# Mutating a minibinder against a MobA-like NTP transferase domain

The surface this binder covered was mostly loops and helical segments, rich in arginine, histidine, glycine and proline. It belonged to a MobA-like NTP transferase domain-containing protein from Actinomycetes. All structures and outcomes here were computed, not measured.

Target sequence: MRGSAMTSVLVRCGGLGSRLGPAGAQRQKTMLELDGTPLLELVLSQACPAVPAPAPIVLLTGHRARDVETAVPGWRHRIDQRIRAIRENAPGPAGVLGVAAQLPAPIVLVSGNVVLPYSLLLPRLLRQWDRDGRPVVAGSSRWCTSRHHTVDAHAGTVTSWHRWPHREGGRYELLDAYLLTTNVLDLMRHAPCAPISHTRALAALVPGGTVAFTEFSGDWLHVETLTDLTVTPSRKAVLCPQQS

Starting 94-residue binder: MVAEYYEKQAKEALDKGVPDSELEEIAEDMLEEMDYVSDIDDYAKMLDIAFEIYVESKSKKIKEALKEFEEEMKVLDPEQYKKFEKVIKKLKKL

Modelled complex:
């Protein structure tokens, strides 16, 4: 058991929200609300208890960072005192790497606009990593988003990766939830002109059989447009179990 | 900043006459990174670079991806839309 080795949580909450139209100019997309609660708050409520102290919990902010920052004191009080916001100082993979380099690996990387029961998912990623030290991706046989990577997997290992924009799809849509090991972070740094994304780094490891796969059979909400917030009551109950 | 790195990568590849598949990989990286970009000027420049790669490579998958971004731009607010005006005009020629 890799045991009580420290794991960090890094939540991306800095994207432009370009598919939100005017709403994206007025509010950070992770601060859009589902039944009166910010998406990012729903993410934190599920993710924080899934990763034991003293693991850092970092919100990587960018576009409209102040929208997120003003909520942090309340979240530290109500959810988890580990929560802190760090503004990215470089866009894209360089911003992720700059913060990840200051945190204990492995890094659990999730997006603040993807709502799912992380209290169920994240422990499975951590257990899989604990068994064999591999980076872990999660996927679902349900295809819910228009922009997604797909994979095939066998016996808990990713066997093929179809990057968006893809020509053919694999069986599983990847969730935007990853466990990144030190070797993945090192691969991201290899580019001489710019770091590569974590998904490109993970895809490069696939031929070696070194990317673990966790199937997620639950529901998730990936918010890119305002219509993505139109959620039936029955679906909402599945996405946000035990909302009080 | 991020747009500058991809611009240099694309220019170098075009100057060397690399295979179309290598041009496609550069464009795929840029398009994937669009979800992480926090600066609208970088966003616009990255789309412009991806379009230039499409023109050179004639890649069907890059064309299909750019059409998705064209649909996205239909919902931009007026100030964001103006920043993409050059790119939108190019995309309409697809």
């Amino acid at each position: 058991m890799r045991g009580s080795a420290m794991t960090s949580v890094l939540v991306r909450c800095g994207g432009l929200g370009s598919r939100l139209g005017p709403a994206g100019a007025q509010r950070q997309k992770t601060m859009l609300e589902l039944d009166g609660t910010p998406l990012l708050e729903l993410v934190l409520s599920q993710a924080c208890p899934a990763v034991p102290a003293p693991a850092p919990i970092v919100l990587l902010t960018g576009h409209r960072a102040r929208d997120v920052e003003t909520a942090v004191p309340g979240w530290r009080h109500r959810i988890d005192q580990r929560i802190r916001a760090i503004r990215e100082n470089a866009p894209g993979p360089a911003g992720v790497l700059g913060v990840a380099a200051q945190l204990p690996a492995p890094i659990v990387l999730v997006s603040g606009n993807v709502v799912l029961p992380y209290s169920l998912l994240l422990p499975r990623l951590l257990r899989q990593w604990d068994r064999d030290g591999r980076p872990v991706v999660a996927g679902s046989s349900r295809w819910c988003t228009s922009r997604h990577h797909t994979v095939d997997a066998h016996a808990g290992t990713v066997t093929s990766w179809h990057r968006w924009p893809h020509r053919e799809g694999g069986r599983y849509e990847l969730l935007d939830a990853y466990l990144l090991t030190t070797n993945v972070l090192d691969l991201m740094r290899h580019a001489p002109c710019a770091p590569i994304s974590h998904t490109r780094a993970l895809a490069a490891l696939v031929p070696g059989g070194t990317v673990a796969f966790t199937e997620f059979s639950g529901d998730w909400l990936h918010v890119e447009t305002l219509t993505d917030l139109t959620v039936t009551p029955s679906r909402k109950a599945v996405l946000c179990p035990q909302q009080s | 900043m991020v747009a500058e790195y991809y611009e240099k990568q694309a220019k170098e590849a075009l100057d060397k006459g690399v295979p179309d598949s290598e041009l496609e990989e550069i464009a795929e990286d840029m398009l994937e990174e669009m979800d992480y970009v926090s600066d609208i000027d970088d966003y616009a420049k990255m789309l412009d670079i991806a379009f230039e790669i499409y023109v050179e490579s004639k890649s069907k998958k890059i064309k299909e991806a750019l059409k998705e971004f064209e649909e996205e731009m239909k919902v931009l607010d007026p100030e964001q839309y103006k920043k993409f005006e050059k790119v939108i005009k190019k995309l309409k020629k697809l």

Each step made one mutation in the current lead, the best design so far, and was judged against it.

## Step 1: S38H

With S38H, the target was predicted to be held about equally tightly. In a binder loop, serine had rested against target G62 and H63 and hydrogen-bonded to target E88. Histidine gave up H63 but kept the hydrogen bond, suggesting that either polar side chain could serve. The starting design remained the current lead.

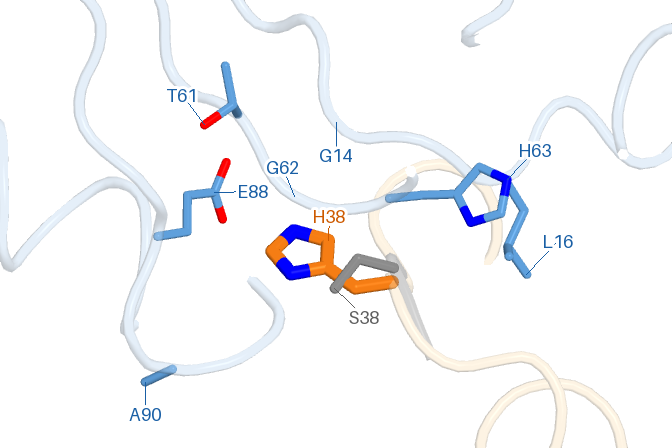
S38H near target G62, H63 and E88, with the old side chain gray, the new one orange and target residues blue. Each close-up shows one of several predicted models, with close polar atoms joined by dashes; the text follows the consensus of the predictions, so the two can differ.

## Step 2: E72D

Our calculations indicated that E72D was roughly neutral toward complex formation. The shorter acid in helix 4 lost its hydrogen bond to target S18, kept a salt bridge to target R147 and added one to target R19. The exchange apparently balanced out, and E72 stayed.

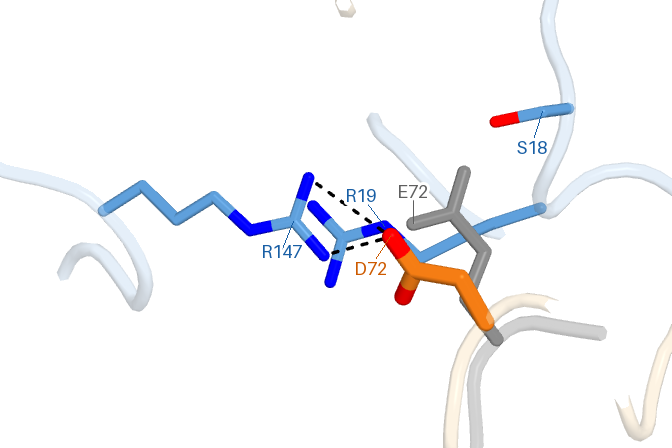
E72D beside target S18, R19 and R147.

## Step 3: E28I

Basically, E28I pushed predicted binding upward. The glutamate in helix 2 had only grazed target R163 and P165, whereas isoleucine packed against target W164. Covering an aromatic ring with a nonpolar side chain plausibly explained the gain, helped perhaps by new contacts from binder E25 and K61. This design became the current lead.

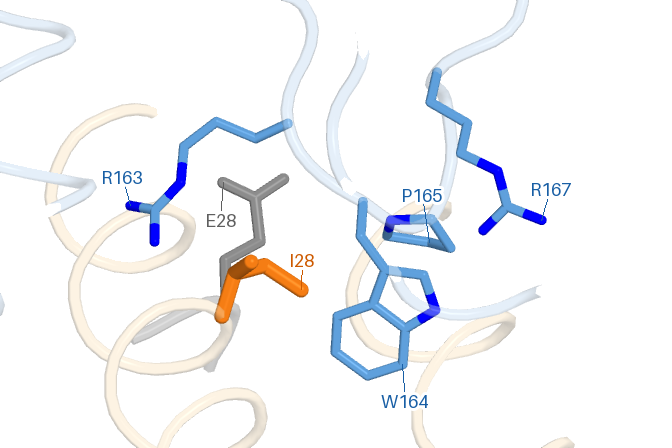
E28I with target R163, W164 and P165.

## Step 4: E12Y

Owing to E12Y, the modelled complex strengthened. The glutamate in helix 1 had made no lasting contact, but tyrosine reached target P192 and C193. Aromatic rings pack well against proline, which may have outweighed the backbone hydrogen bonds lost by binder Y5 and Q9. The mutation was carried forward.

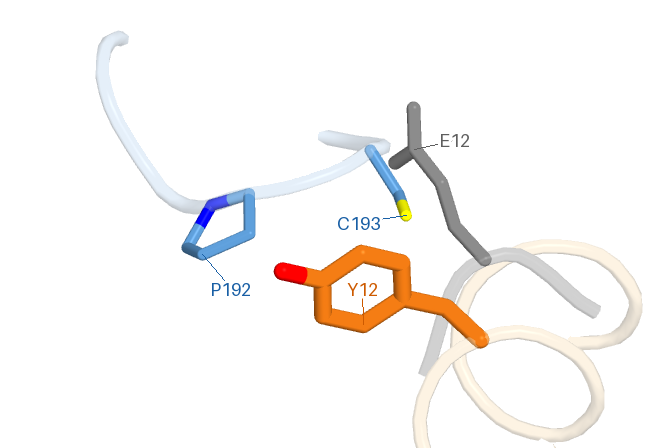
E12Y next to target P192 and C193.

## Step 5: E33M

E33M probably left the binder gripping less tightly, according to the prediction. Methionine preserved this helix 2 position's packing on target P93 and S197 but could not replace the salt bridge to target R12. The charge therefore seemed to matter, and E33 was retained.

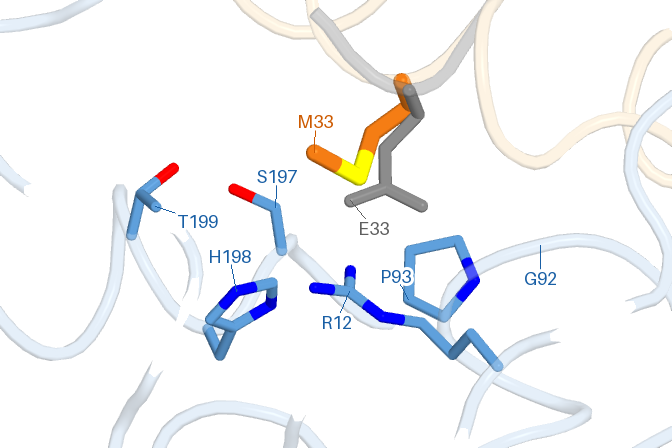
E33M among target R12, P93 and S197.

## Step 6: Y6S

Y6S rendered the binder about as potent as the current lead in predicted binding. The helix 1 tyrosine had merely brushed target P93, and serine made no steady contact, so there was apparently little to lose. The mutation was set aside.

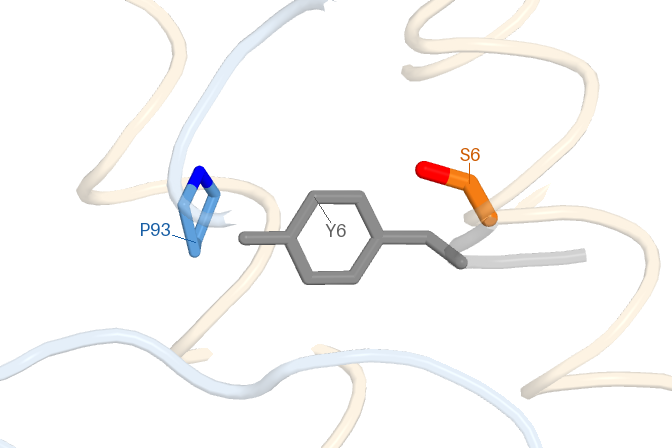
Y6S near target P93.

## Step 7: M46L

Were M46L adopted, the target would be expected to be held about as tightly. Neither side chain at this helix 3 position engaged the target, and one nonpolar residue presumably stood in for the other. The current lead was unchanged.

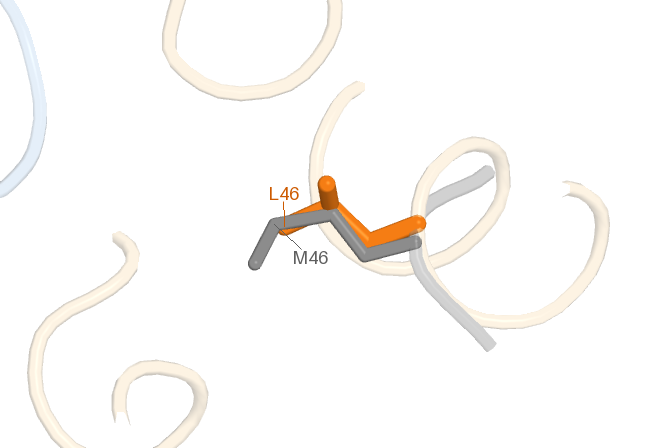
M46L, with no target residue close enough to draw.

## Step 8: Y43N

The calculations found Y43N about neutral for complex formation. The helix 3 tyrosine had packed on target L16 and S18 and hydrogen-bonded to the latter, while asparagine hardly reached L16. New contacts from binder D29 and E72 may have compensated, though the contacts did not clearly explain this tolerance. Y43 stayed.

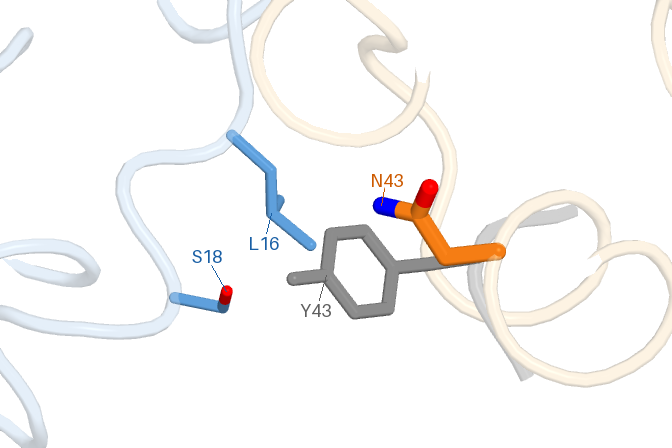
Y43N beside target L16 and S18.

## Step 9: D35W

D35W drove predicted binding sharply downward. The helix 2 aspartate had formed salt bridges with target R19 and R147, and its backbone had hydrogen-bonded to target K29. Tryptophan lost these, packing instead on both arginines and target H148 and H222. Although it removed a like-charge pairing with target E224, bulk seemed a poor substitute for an acid here. It was discarded.

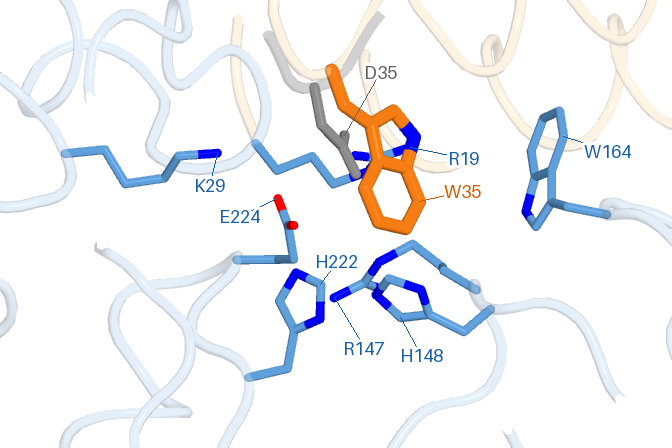
D35W among target R19, K29, R147, H148, H222 and E224.

## Step 10: E32L

With E32L, the computed complex grew stronger. This helix 2 glutamate had hydrogen-bonded to target H149 and T199 and paired with target R163. Leucine traded those interactions for packing on target R147, H149 and W164, while binder E24 picked up R163. Burying a charge is costly, so leucine may have suited this spot beside the tryptophan better. It joined I28 and Y12 in the current lead.

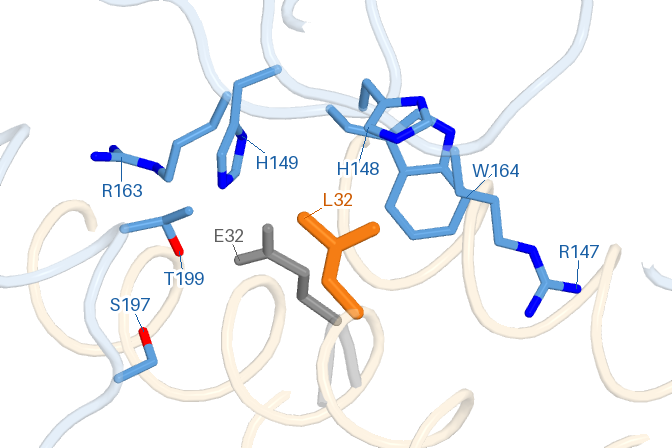
E32L with target R147, H149, R163, W164 and T199.

## Step 11: L31Y

In the prediction, L31Y left the binder holding the target far less tightly. Tyrosine packed on target W164, which the helix 2 leucine had scarcely touched, but binder E24, E25 and Y43 each lost a contact. The larger ring may have shifted the binder's seating. L31 was kept.

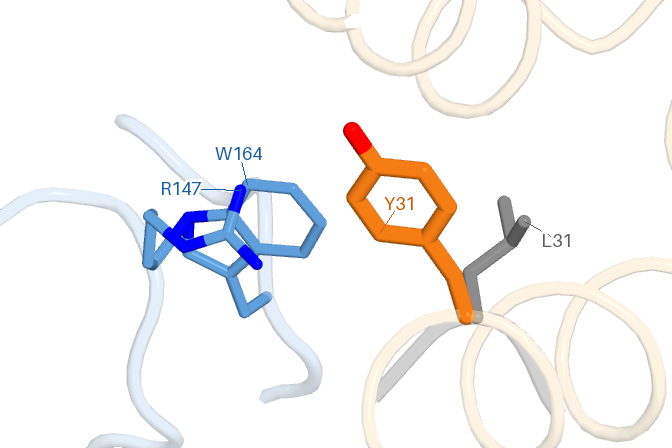
L31Y near target R147 and W164.

## Step 12: E64W

E64W appeared to leave predicted binding potency level with the current lead. Tryptophan in helix 4 lay against target P165 and R167, which glutamate had only skimmed. That extra packing brought no evident benefit, and the mutation was not adopted.

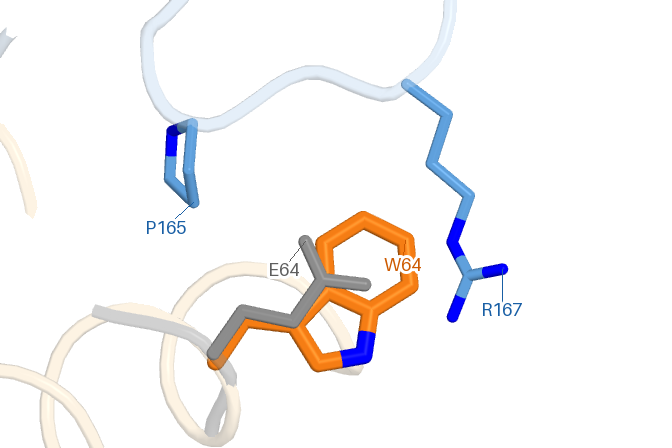
E64W beside target P165 and R167.

## Step 13: D29L

With D29L in place, the target was predicted to be held much more weakly. The helix 2 aspartate had packed on target R200, and leucine touched both R200 and target R163. Although the aspartate had no salt bridge in the current lead, its negative charge likely suited these arginines. D29 remained.

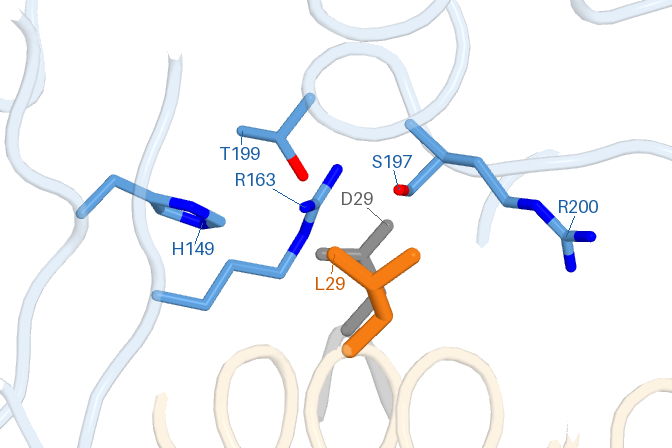
D29L with target R163, T199 and R200.

## Step 14: V37Y

Our calculations indicated that V37Y disfavored complex formation. In the loop after helix 2, valine had made a backbone-to-backbone hydrogen bond with target L16. Tyrosine only grazed target G15 and L16, and binder D35 took over the backbone pairing. The ring may have disturbed the loop's fit, and it was not kept.

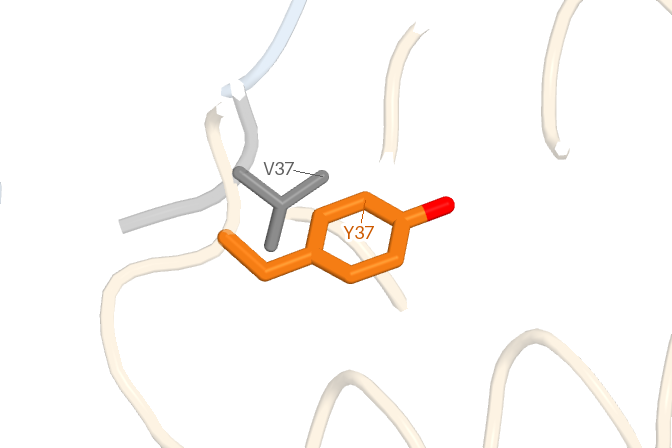
V37Y, shown without any target residues.

## Step 15: E25V

Essentially, E25V moved predicted binding nowhere. Valine in helix 2 packed on target R163 and R200 just as glutamate had, suggesting that this particular charge was dispensable. The current lead stood.

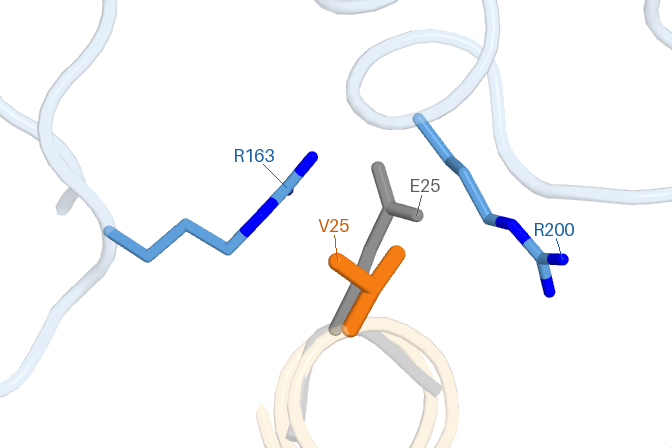
E25V beside target R163 and R200.

## Step 16: E64V

After E64V, the modelled complex stayed about as stable as before. Valine packed on target P165, where glutamate had barely reached P165 and R167. With acidic, aromatic and branched residues faring alike, this helix 4 position seemed peripheral. E64 was retained.

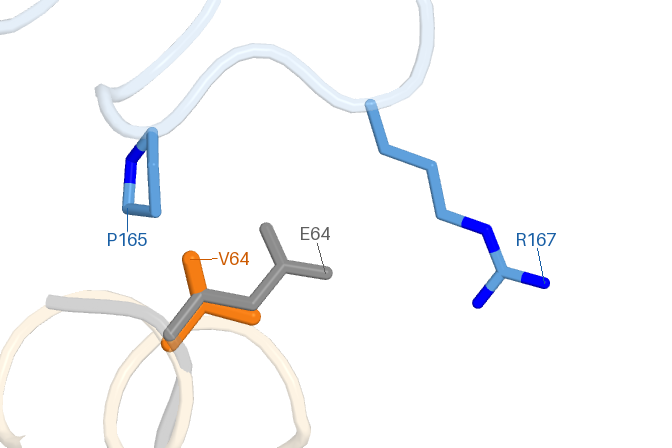
E64V near target P165 and R167.

## Step 17: D29K

D29K was predicted to leave the binder gripping far less tightly. Aspartate had sat against target R200, but the lysine variant could not be placed reliably, so its contacts were unknown. Repulsion from the arginine was plausible, although the leucine result suggested that losing the aspartate was costly in itself. The mutation was dropped.

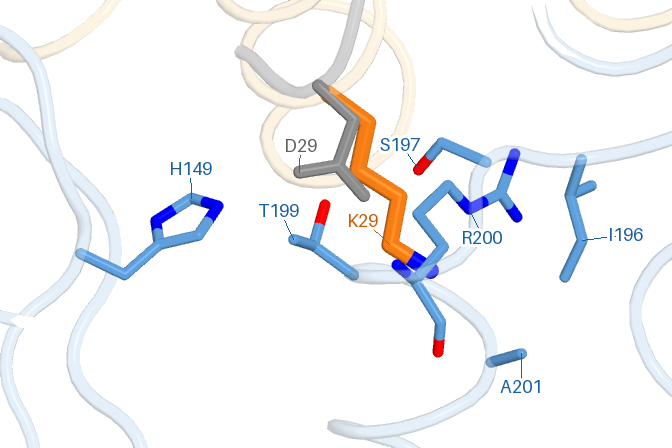
D29K laid onto the earlier design's pose, near target H149, T199 and R200.

## Step 18: Q9L

Q9L rendered the binder much less potent in predicted binding than the current lead. The helix 1 glutamine had packed on target C193 and A194 and hydrogen-bonded to target R200 and the backbone of target P195. Leucine kept only the C193 contact, and the missing amide likely accounted for the drop. Q9 stayed.

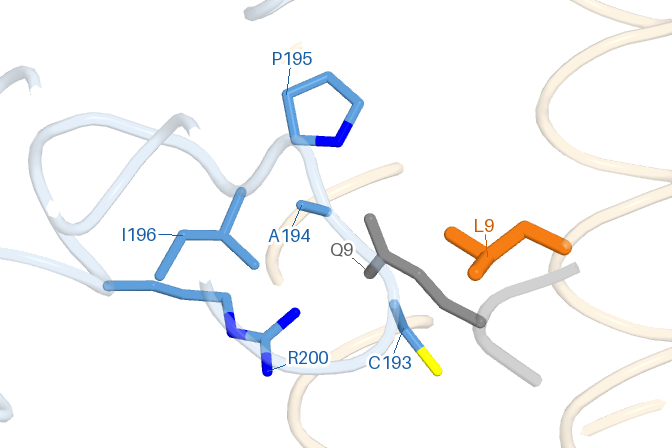
Q9L among target C193, A194, P195 and R200.

## What this target wants from a binder

The best design combined E28I, E12Y and E32L. It was predicted to bind far better than the start, with a confidently modelled interface.

Final sequence: MVAEYYEKQAKYALDKGVPDSELEEIAIDMLLEMDYVSDIDDYAKMLDIAFEIYVESKSKKIKEALKEFEEEMKVLDPEQYKKFEKVIKKLKKL

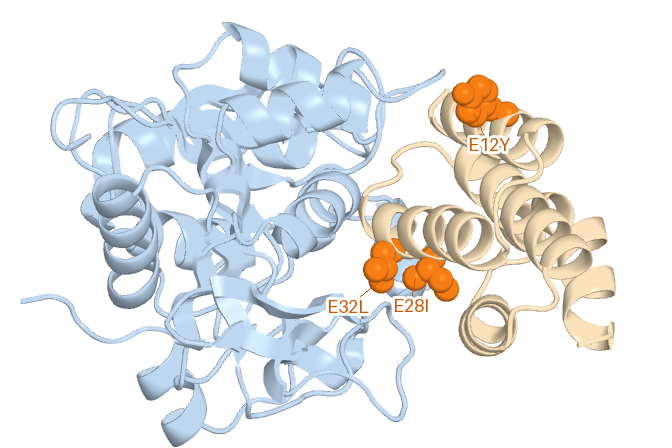
The whole final complex, with the target pale blue, the binder pale orange and side chains that differ from the start as orange spheres.

The predictions favored a mixed interface centered on binder helix 2. They preferred aliphatic side chains at binder positions 28 and 32, against target W164, and tyrosine at binder position 12, against target P192 and C193.

Around that packing, they favored keeping specific polar residues: binder D29 by target R200, binder E33 paired with target R12, and binder D35 between target R19 and R147. Binder Q9 supplied an amide for target R200 and the nearby backbone, and binder V37 paired its own backbone with target L16. Binder positions 6, 25, 38, 43, 46, 64 and 72 tolerated the substitutions tried, without clear gain.

The changes to avoid, as modelled, were nonpolar replacements at binder positions 9, 29, 33 and 35, a positive charge at 29, and bulky rings at 31 or 37.